# Side-chain changes in a minibinder against a cyanobacterial protein tyrosine phosphatase

The target is a protein tyrosine phosphatase from Cyanophyceae.

Target sequence: MQKILFLCTGNYYRSRFSEYLFNDLASKKGIKWQADSRGLNVDPKSGNVGAISSEVLKTLASLGLQIDSVSLREPMQVKQTDLENATEIIAVDEVAHRPLMQSKFPEWVDKVEYWGVKDLDEHPDQPPLLQLQNNIHLLLEKLD

Starting minibinder sequence: QRYLFLSFDMIMYTLRWYIKRGKFEPFFEFAEEADEEAEFTDEERAEFDAILEEGRAAYEAAQ

Co-folded model of the target and the binder:
Amino acid sequence: MQKILFLCTGNYYRSRFSEYLFNDLASKKGIKWQADSRGLNVDPKSGNVGAISSEVLKTLASLGLQIDSVSLREPMQVKQTDLENATEIIAVDEVAHRPLMQSKFPEWVDKVEYWGVKDLDEHPDQPPLLQLQNNIHLLLEKLD
Amino acid sequence: QRYLFLSFDMIMYTLRWYIKRGKFEPFFEFAEEADEEAEFTDEERAEFDAILEEGRAAYEAAQ
């Protein structure tokens, strides 16, 4: 079982959607990879409501994923051991995440794959969850 | 690469997302692409056509 780690800033929206969608599709396709997710800068004062974005939960449900709300964890800050244990590491927005990687984990900056999926407050041109869905399908084709 | 896999629910989510933000050029472009690639049930077709009309009305109101 190979491990992939999805990173975004807060581990509330983009990386949580990516983790759950990847695991569902990989399982259904028999692809021997498992995802986890972390945040590069988890902020307790973010104003986020609940452990995970309600938009993420609703979108996953519409895609046929069953998420056990009793086991939903809070956002988690990435640690070096998370990076060391991952086979592949993906940060969902290079513009925001390469500087954070450089600051916090400089030896890892060039060992991460970077995407271009902006957060909602950065005025993305397309829905972030649509972009992530497309990227995850392409990723799974590559990993198979 | 184009959108490789779209469910009806993701199509409608995306169209509503564009209307809410006033992004009408991408709304119509995405709707055209979805119409070409998707096979809708009769009920889905009716919902899709309704949101297209909603988008047109919102676009006209924003002029």

All structures and changes in binding described here are computed rather than measured, and reflect how a structure prediction model rates each variant's interface.

## The N-terminal loop and the first helix

The first trial makes the change Phe5Glu in the binder's N-terminal loop, where the phenyl ring rests against target His137. Predicted affinity falls, and the starting design is retained. The variant cannot be placed reliably on the target, so its contacts are unknown, but a carboxylate that prefers water is probably a poor substitute for a ring lying against histidine.

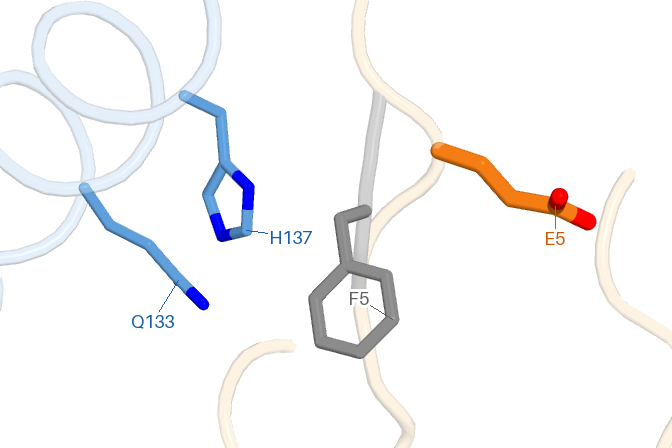
Phe5Glu beside target Gln133 and His137, with the old side chain in gray, the new one in orange and target residues in blue. The close-ups each come from a single predicted structure, whose polar contacts are dashed; the description keeps to bonds found in a majority of the models.

Trial 2 combines Gln1Thr + Met10Gln + Tyr13Ile + Lys23Arg. In the binder's first helix, Met10 lies against target Leu63 and Leu130, while Tyr13 hydrogen-bonds to target Glu55 and leans on Pro127. In the loops, Gln1 has no persistent partner and Lys23 only grazes target Pro124 and Asp125. Predicted binding is much weaker, and no dependable binding geometry emerges. A polar amide among leucines and the loss of the tyrosine hydroxyl are both plausible causes, although the trial cannot separate the changes.

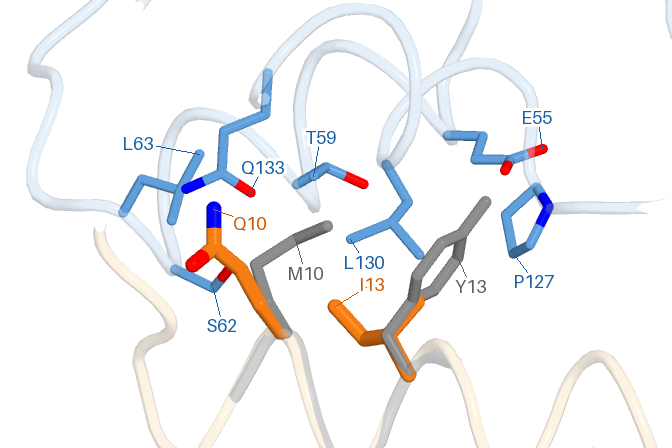
Met10Gln and Tyr13Ile, overlaid on the earlier design's pose, near target Glu55, Leu63, Pro127 and Leu130.

Trial 3 tests Met10Ile alone, replacing the side chain that meets target Leu63 and Leu130. Predicted affinity is lower than for the starting design. The isoleucine touches target Leu130 and Gln133 but no longer Leu63, which suggests that a shorter, β-branched residue cannot span the two leucines even though it is hydrophobic.

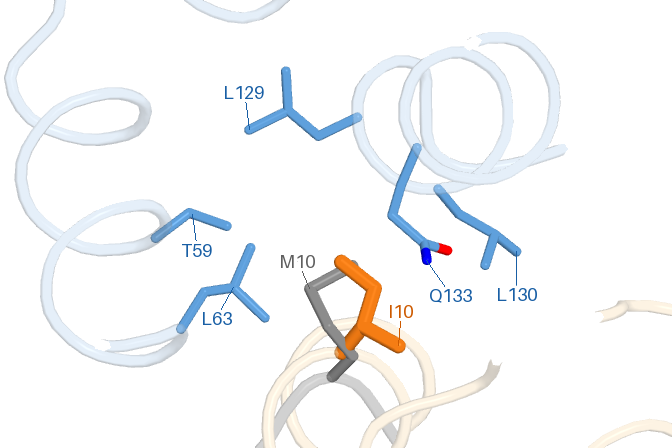
Met10Ile among target Thr59, Leu63, Leu129, Leu130 and Gln133.

The changes of trial 4, Gln1Glu + Tyr3Thr + Phe5Val + Lys23Ala, all fall in binder loops. Tyr3 hydrogen-bonds to target Gln126 and contacts Leu130, Phe5 meets target His137, and Gln1 and Lys23 make little or no contact. Predicted binding is weaker, and the variant's position on the target is uncertain. Shrinking both aromatic residues probably removes useful surface, but no single change can be blamed.

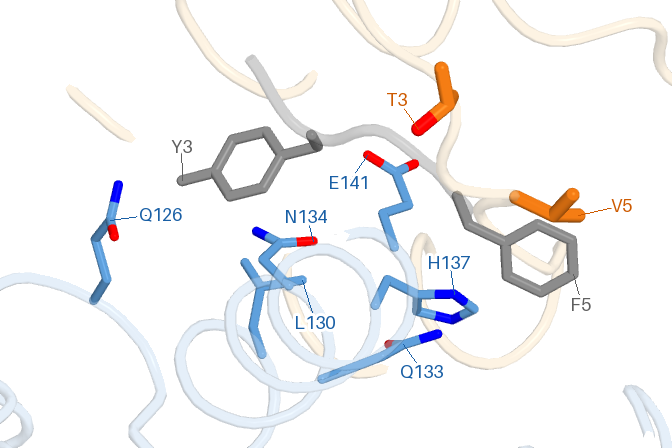
Tyr3Thr and Phe5Val, superimposed on the earlier design's pose, with target Gln126, Leu130 and His137.

In trial 5, Thr14Leu enlarges a first-helix residue that sits against target Pro127. Predicted affinity falls sharply. No well-defined complex is available to inspect, but the helix may approach the proline too closely to accommodate leucine.

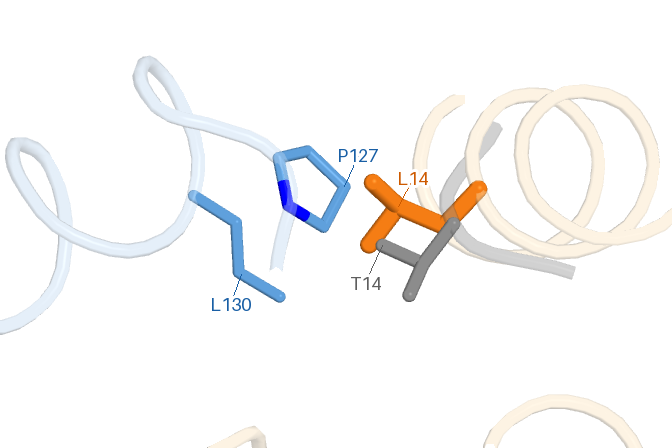
Thr14Leu next to target Pro127 and Leu130.

Trial 6 introduces Met10Tyr + Tyr13Ala + Thr14Met + Lys23Asn. The original helix residues together cover target Glu55, Leu63, Pro127 and Leu130, while Lys23 brushes target Pro124 and Asp125. Predicted binding is far weaker, with no trustworthy placement, so the starting design remains the best design so far. Crowding at binder positions 10 and 14, or removal of the ring at 13, could each contribute.

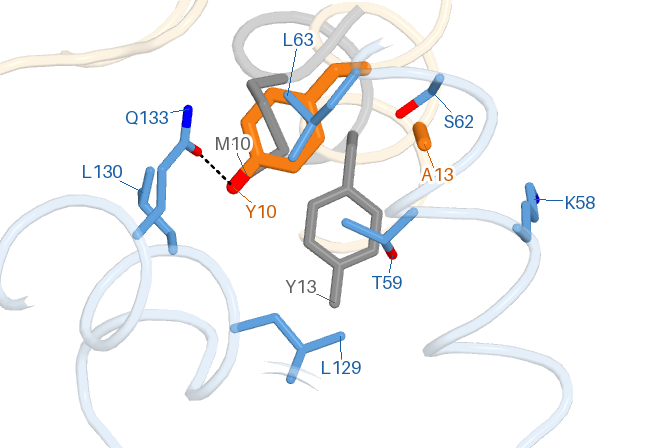
Met10Tyr and Tyr13Ala near target Lys58, Thr59, Leu63 and Leu130.

Trial 7, Met10Phe, puts a ring where methionine bridges target Leu63 and Leu130. Predicted affinity falls. The phenylalanine keeps both partners and also reaches target Thr59, Leu129 and Gln133, but binder Tyr13 loses its contact with target Pro127. A rigid ring may gain local packing at the expense of how the rest of the helix sits.

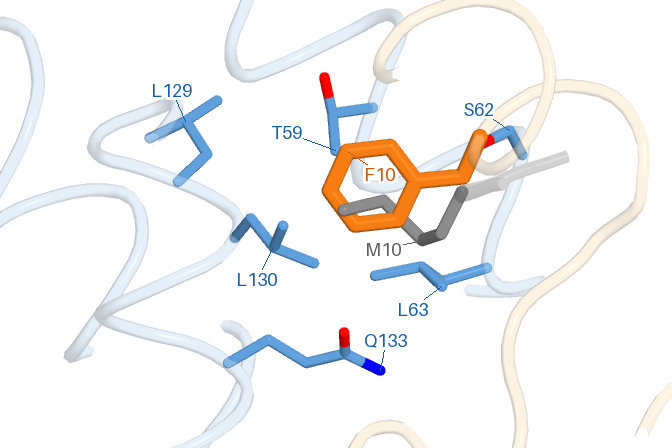
Met10Phe with target Thr59, Leu63, Leu129, Leu130 and Gln133.

## The interface rim and the target loop around Asp125

Trial 8 makes the change Pro26Asn in the binder's second helix, where the proline has no lasting contact with the target. Predicted affinity rises, and this variant becomes the best design so far. Asn26 hydrogen-bonds to the backbone of target Asp125, and elsewhere binder Phe5 gains contact with target Leu138 and Glu141. The amide offers a hydrogen bond that a proline side chain cannot form, and a small resettling of the binder may add to the benefit.

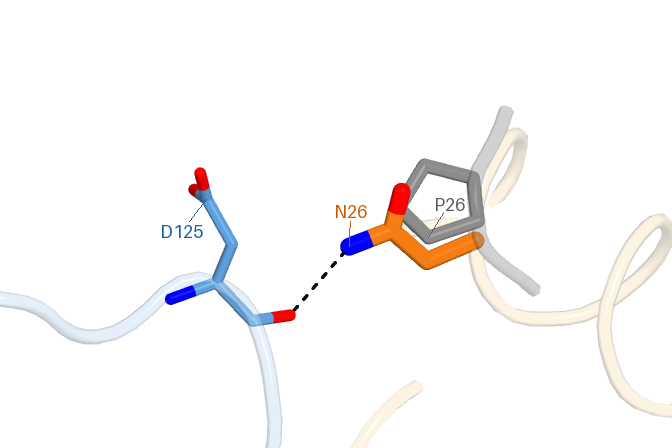
Pro26Asn beside target Asp125.

In trial 9, Gln1Ser shortens the binder's first residue, which has no regular target partner. Predicted affinity is essentially unchanged from that of the Pro26Asn design, and the change is dropped. Serine is equally unengaged, as is common at the end of a chain.

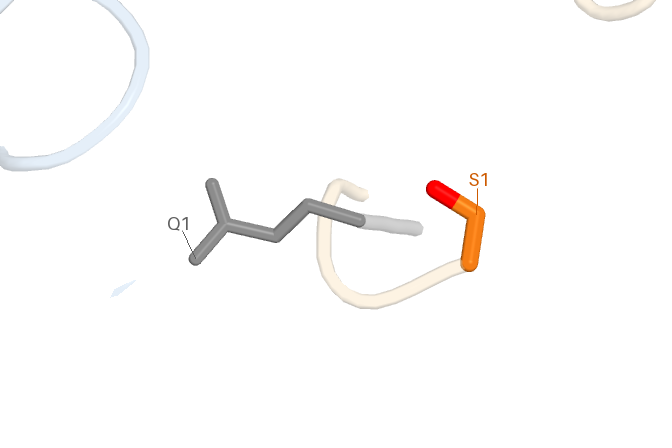
Gln1Ser, with the old binder laid onto the new pose and no target residue near enough to draw.

Trial 10, Arg21Glu, reverses the charge of a first-helix residue in marginal contact with target Leu120. Predicted binding stays about the same, and Arg21 is retained. The glutamate makes no consistent contact, and binder Phe5 loses touch with target Leu138. Neither that contact nor the charge at position 21 appears decisive.

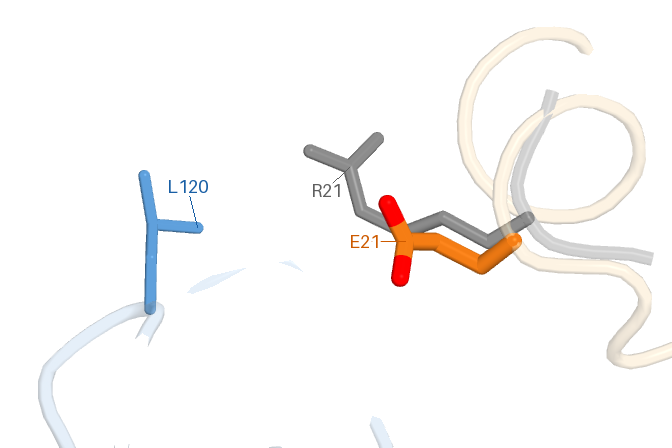
Arg21Glu near target Leu120.

Trial 11 applies Tyr18Ala to a first-helix ring that lies against target Gln126 and Pro127. Predicted affinity holds roughly level, and the change is not carried forward. Alanine does not engage the target. Binder Trp17 and Asn26 now press against target Asp125, although Asn26 loses its hydrogen bond to that residue's backbone. The new packing may offset these losses.

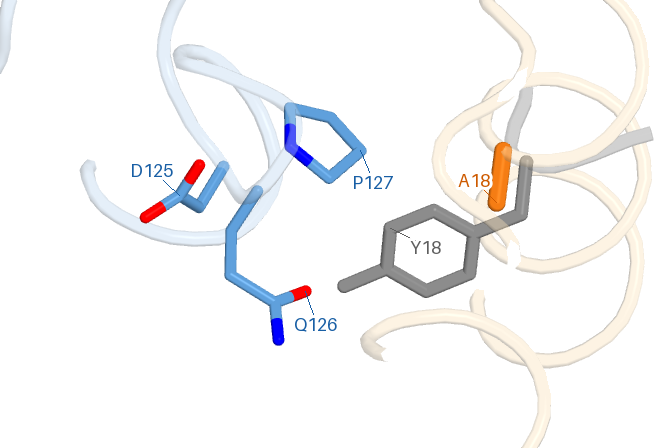
Tyr18Ala alongside target Asp125, Gln126 and Pro127.

## The start of the first helix and the periphery

Trial 12 makes the change Asp9Pro near the beginning of the binder's first helix, where aspartate contacts target Ser62. Predicted affinity is much higher, and Pro9 joins Asn26 in the best design so far. The proline meets the same serine, so a new partner does not explain the gain. Proline is often well tolerated in a helix's first turn and may stiffen the backbone here. It also removes a charge that could be costly to shield from water.

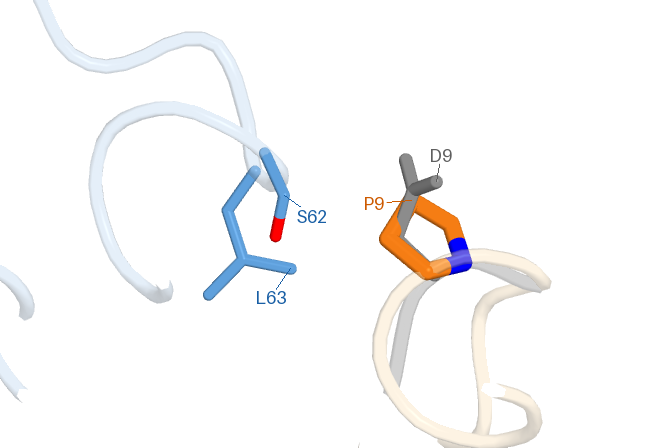
Asp9Pro against target Ser62 and Leu63.

Trial 13 combines Leu4Pro + Lys20Glu + Glu37Asp + Ala38Phe. Binder Leu4, in the N-terminal loop, now only skims target Asn134. Lys20 in the first helix, Glu37 in the second and Ala38 in the following loop have no stable target contact. Predicted binding is stronger, and all four changes are carried forward. None of the new residues steadily touches the target, so the contacts leave the result unexplained. An effect on binder shape or overall charge is possible, but cannot be assigned to one change.

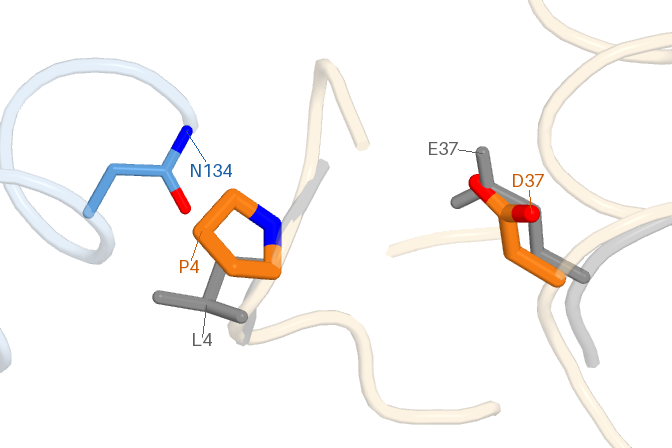
Leu4Pro and Glu37Asp, shown with target Asn134.

## The aromatic and hydrophobic face

Trial 14 introduces Arg2Asn + Phe5Asn + Tyr13Lys + Trp17Asn. Binder Arg2 lightly touches target Gln126, while Phe5 lies on target His137, Leu138 and Glu141 and forms a backbone hydrogen bond to Gln133. Binder Tyr13 hydrogen-bonds to target Glu55 and contacts Pro127 and Leu129, and binder Trp17 spreads across target Leu120, Pro124, Gln126, Pro127 and Pro128. Predicted affinity falls steeply, and the binder has no clear docking position. Replacing three broad rings with polar side chains probably strips away much of the packing, though their individual shares are unknown.

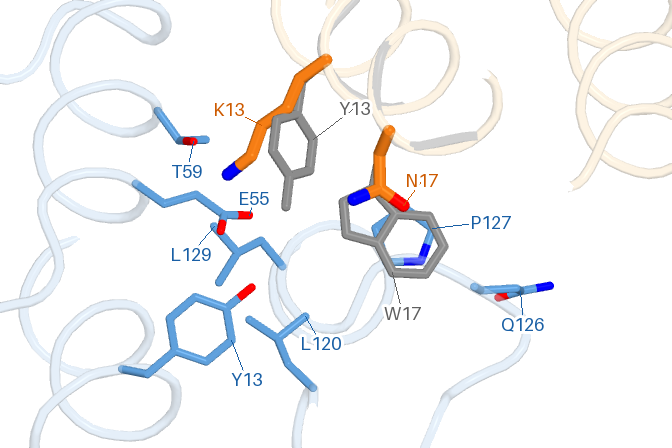
Binder changes Trp17Asn and Tyr13Lys, overlaid on the earlier design's pose, with target Tyr13, Glu55, Leu120, Gln126 and Pro127.

Trial 15 repeats Met10Phe in the best design so far, where methionine touches target Leu63, Leu130 and Gln133. Predicted binding is again weaker. The ring keeps these partners and adds target Phe17, Thr59 and Leu129, while binder Tyr18 loses contact with target Gln126. In both backgrounds a contact further along the helix gives way, supporting the inference that phenylalanine disturbs the helix's seating.

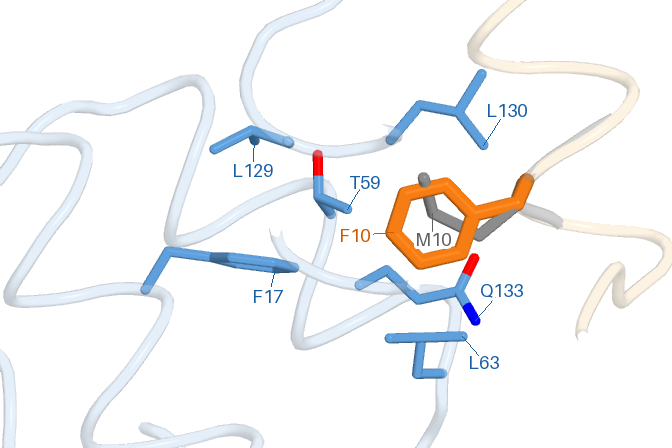
Met10Phe among target Phe17, Thr59, Leu63, Leu129, Leu130 and Gln133.

In trial 16, Phe5Trp enlarges the loop residue that covers target His137, Leu138 and Glu141 and makes the backbone hydrogen bond to Gln133. The result is lower predicted affinity, so Phe5 stays. Tryptophan contacts target Gln133, Asn134 and His137 and hydrogen-bonds to Asn134, but gives up Leu138, Glu141 and the backbone bond. The larger ring seems to require a different placement, for which its new hydrogen bond does not compensate.

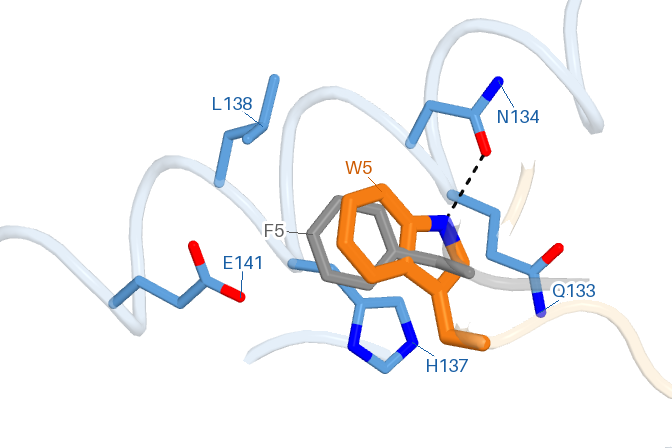
Phe5Trp beside target Gln133, Asn134, His137, Leu138 and Glu141.

Trial 17, Phe30Met, alters a second-helix residue that just reaches target Leu130. Predicted affinity is about the same, and the change is not adopted. Methionine has no sustained target contact, but binder Pro4 now meets target Asn134, and target Asp125 gains packing from Lys23 and a hydrogen bond from Asn26. These adjustments at the rim apparently bring no net benefit.

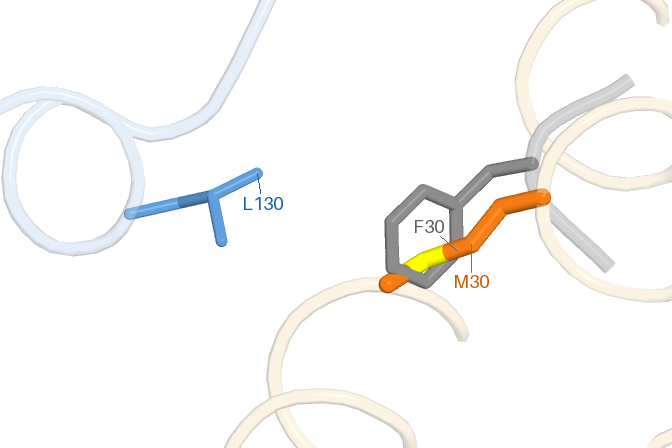
Phe30Met near target Leu130.

## The interface as a whole

The best design overall comes from trial 13 and carries Leu4Pro + Asp9Pro + Lys20Glu + Pro26Asn + Glu37Asp + Ala38Phe. Its predicted binding is far stronger than that of the starting design, and its interface is modelled with confidence.

Final sequence: QRYPFLSFPMIMYTLRWYIERGKFENFFEFAEEADEDFEFTDEERAEFDAILEEGRAAYEAAQ

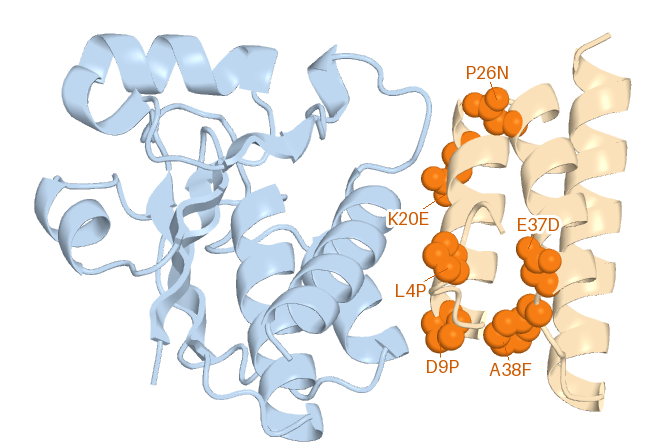
The final complex, with the target in pale blue, the binder in pale orange and side chains that differ from the start as orange spheres.

The predictions favor a binder whose first helix lays hydrophobic and aromatic side chains across target Leu63, Pro127 and Leu130. Binder position 10 is best served by flexible methionine, which outperforms both isoleucine and phenylalanine, and position 14 by compact threonine rather than leucine. In the N-terminal loop, position 5 favors phenylalanine over glutamate or tryptophan against target His137. Binder Tyr3, Tyr13 and Trp17 also appear worth keeping as aromatics, with the Tyr13 hydroxyl available to target Glu55, although these residues are tested only in combined changes.

Around this core, the predictions favor proline at binder position 9, against target Ser62 and Leu63, and asparagine at 26, bonded to the backbone of target Asp125. That aspartate also forms a salt bridge with binder Lys23 in the final model. The changes at positions 4, 20, 37 and 38 are supported only as a group, while positions 1, 18, 21 and 30 tolerate the single changes tried. The predictions argue against replacing the central aromatic residues with small or polar ones, and against adding bulk at positions 5, 10 and 14, even where a larger side chain touches more of the target.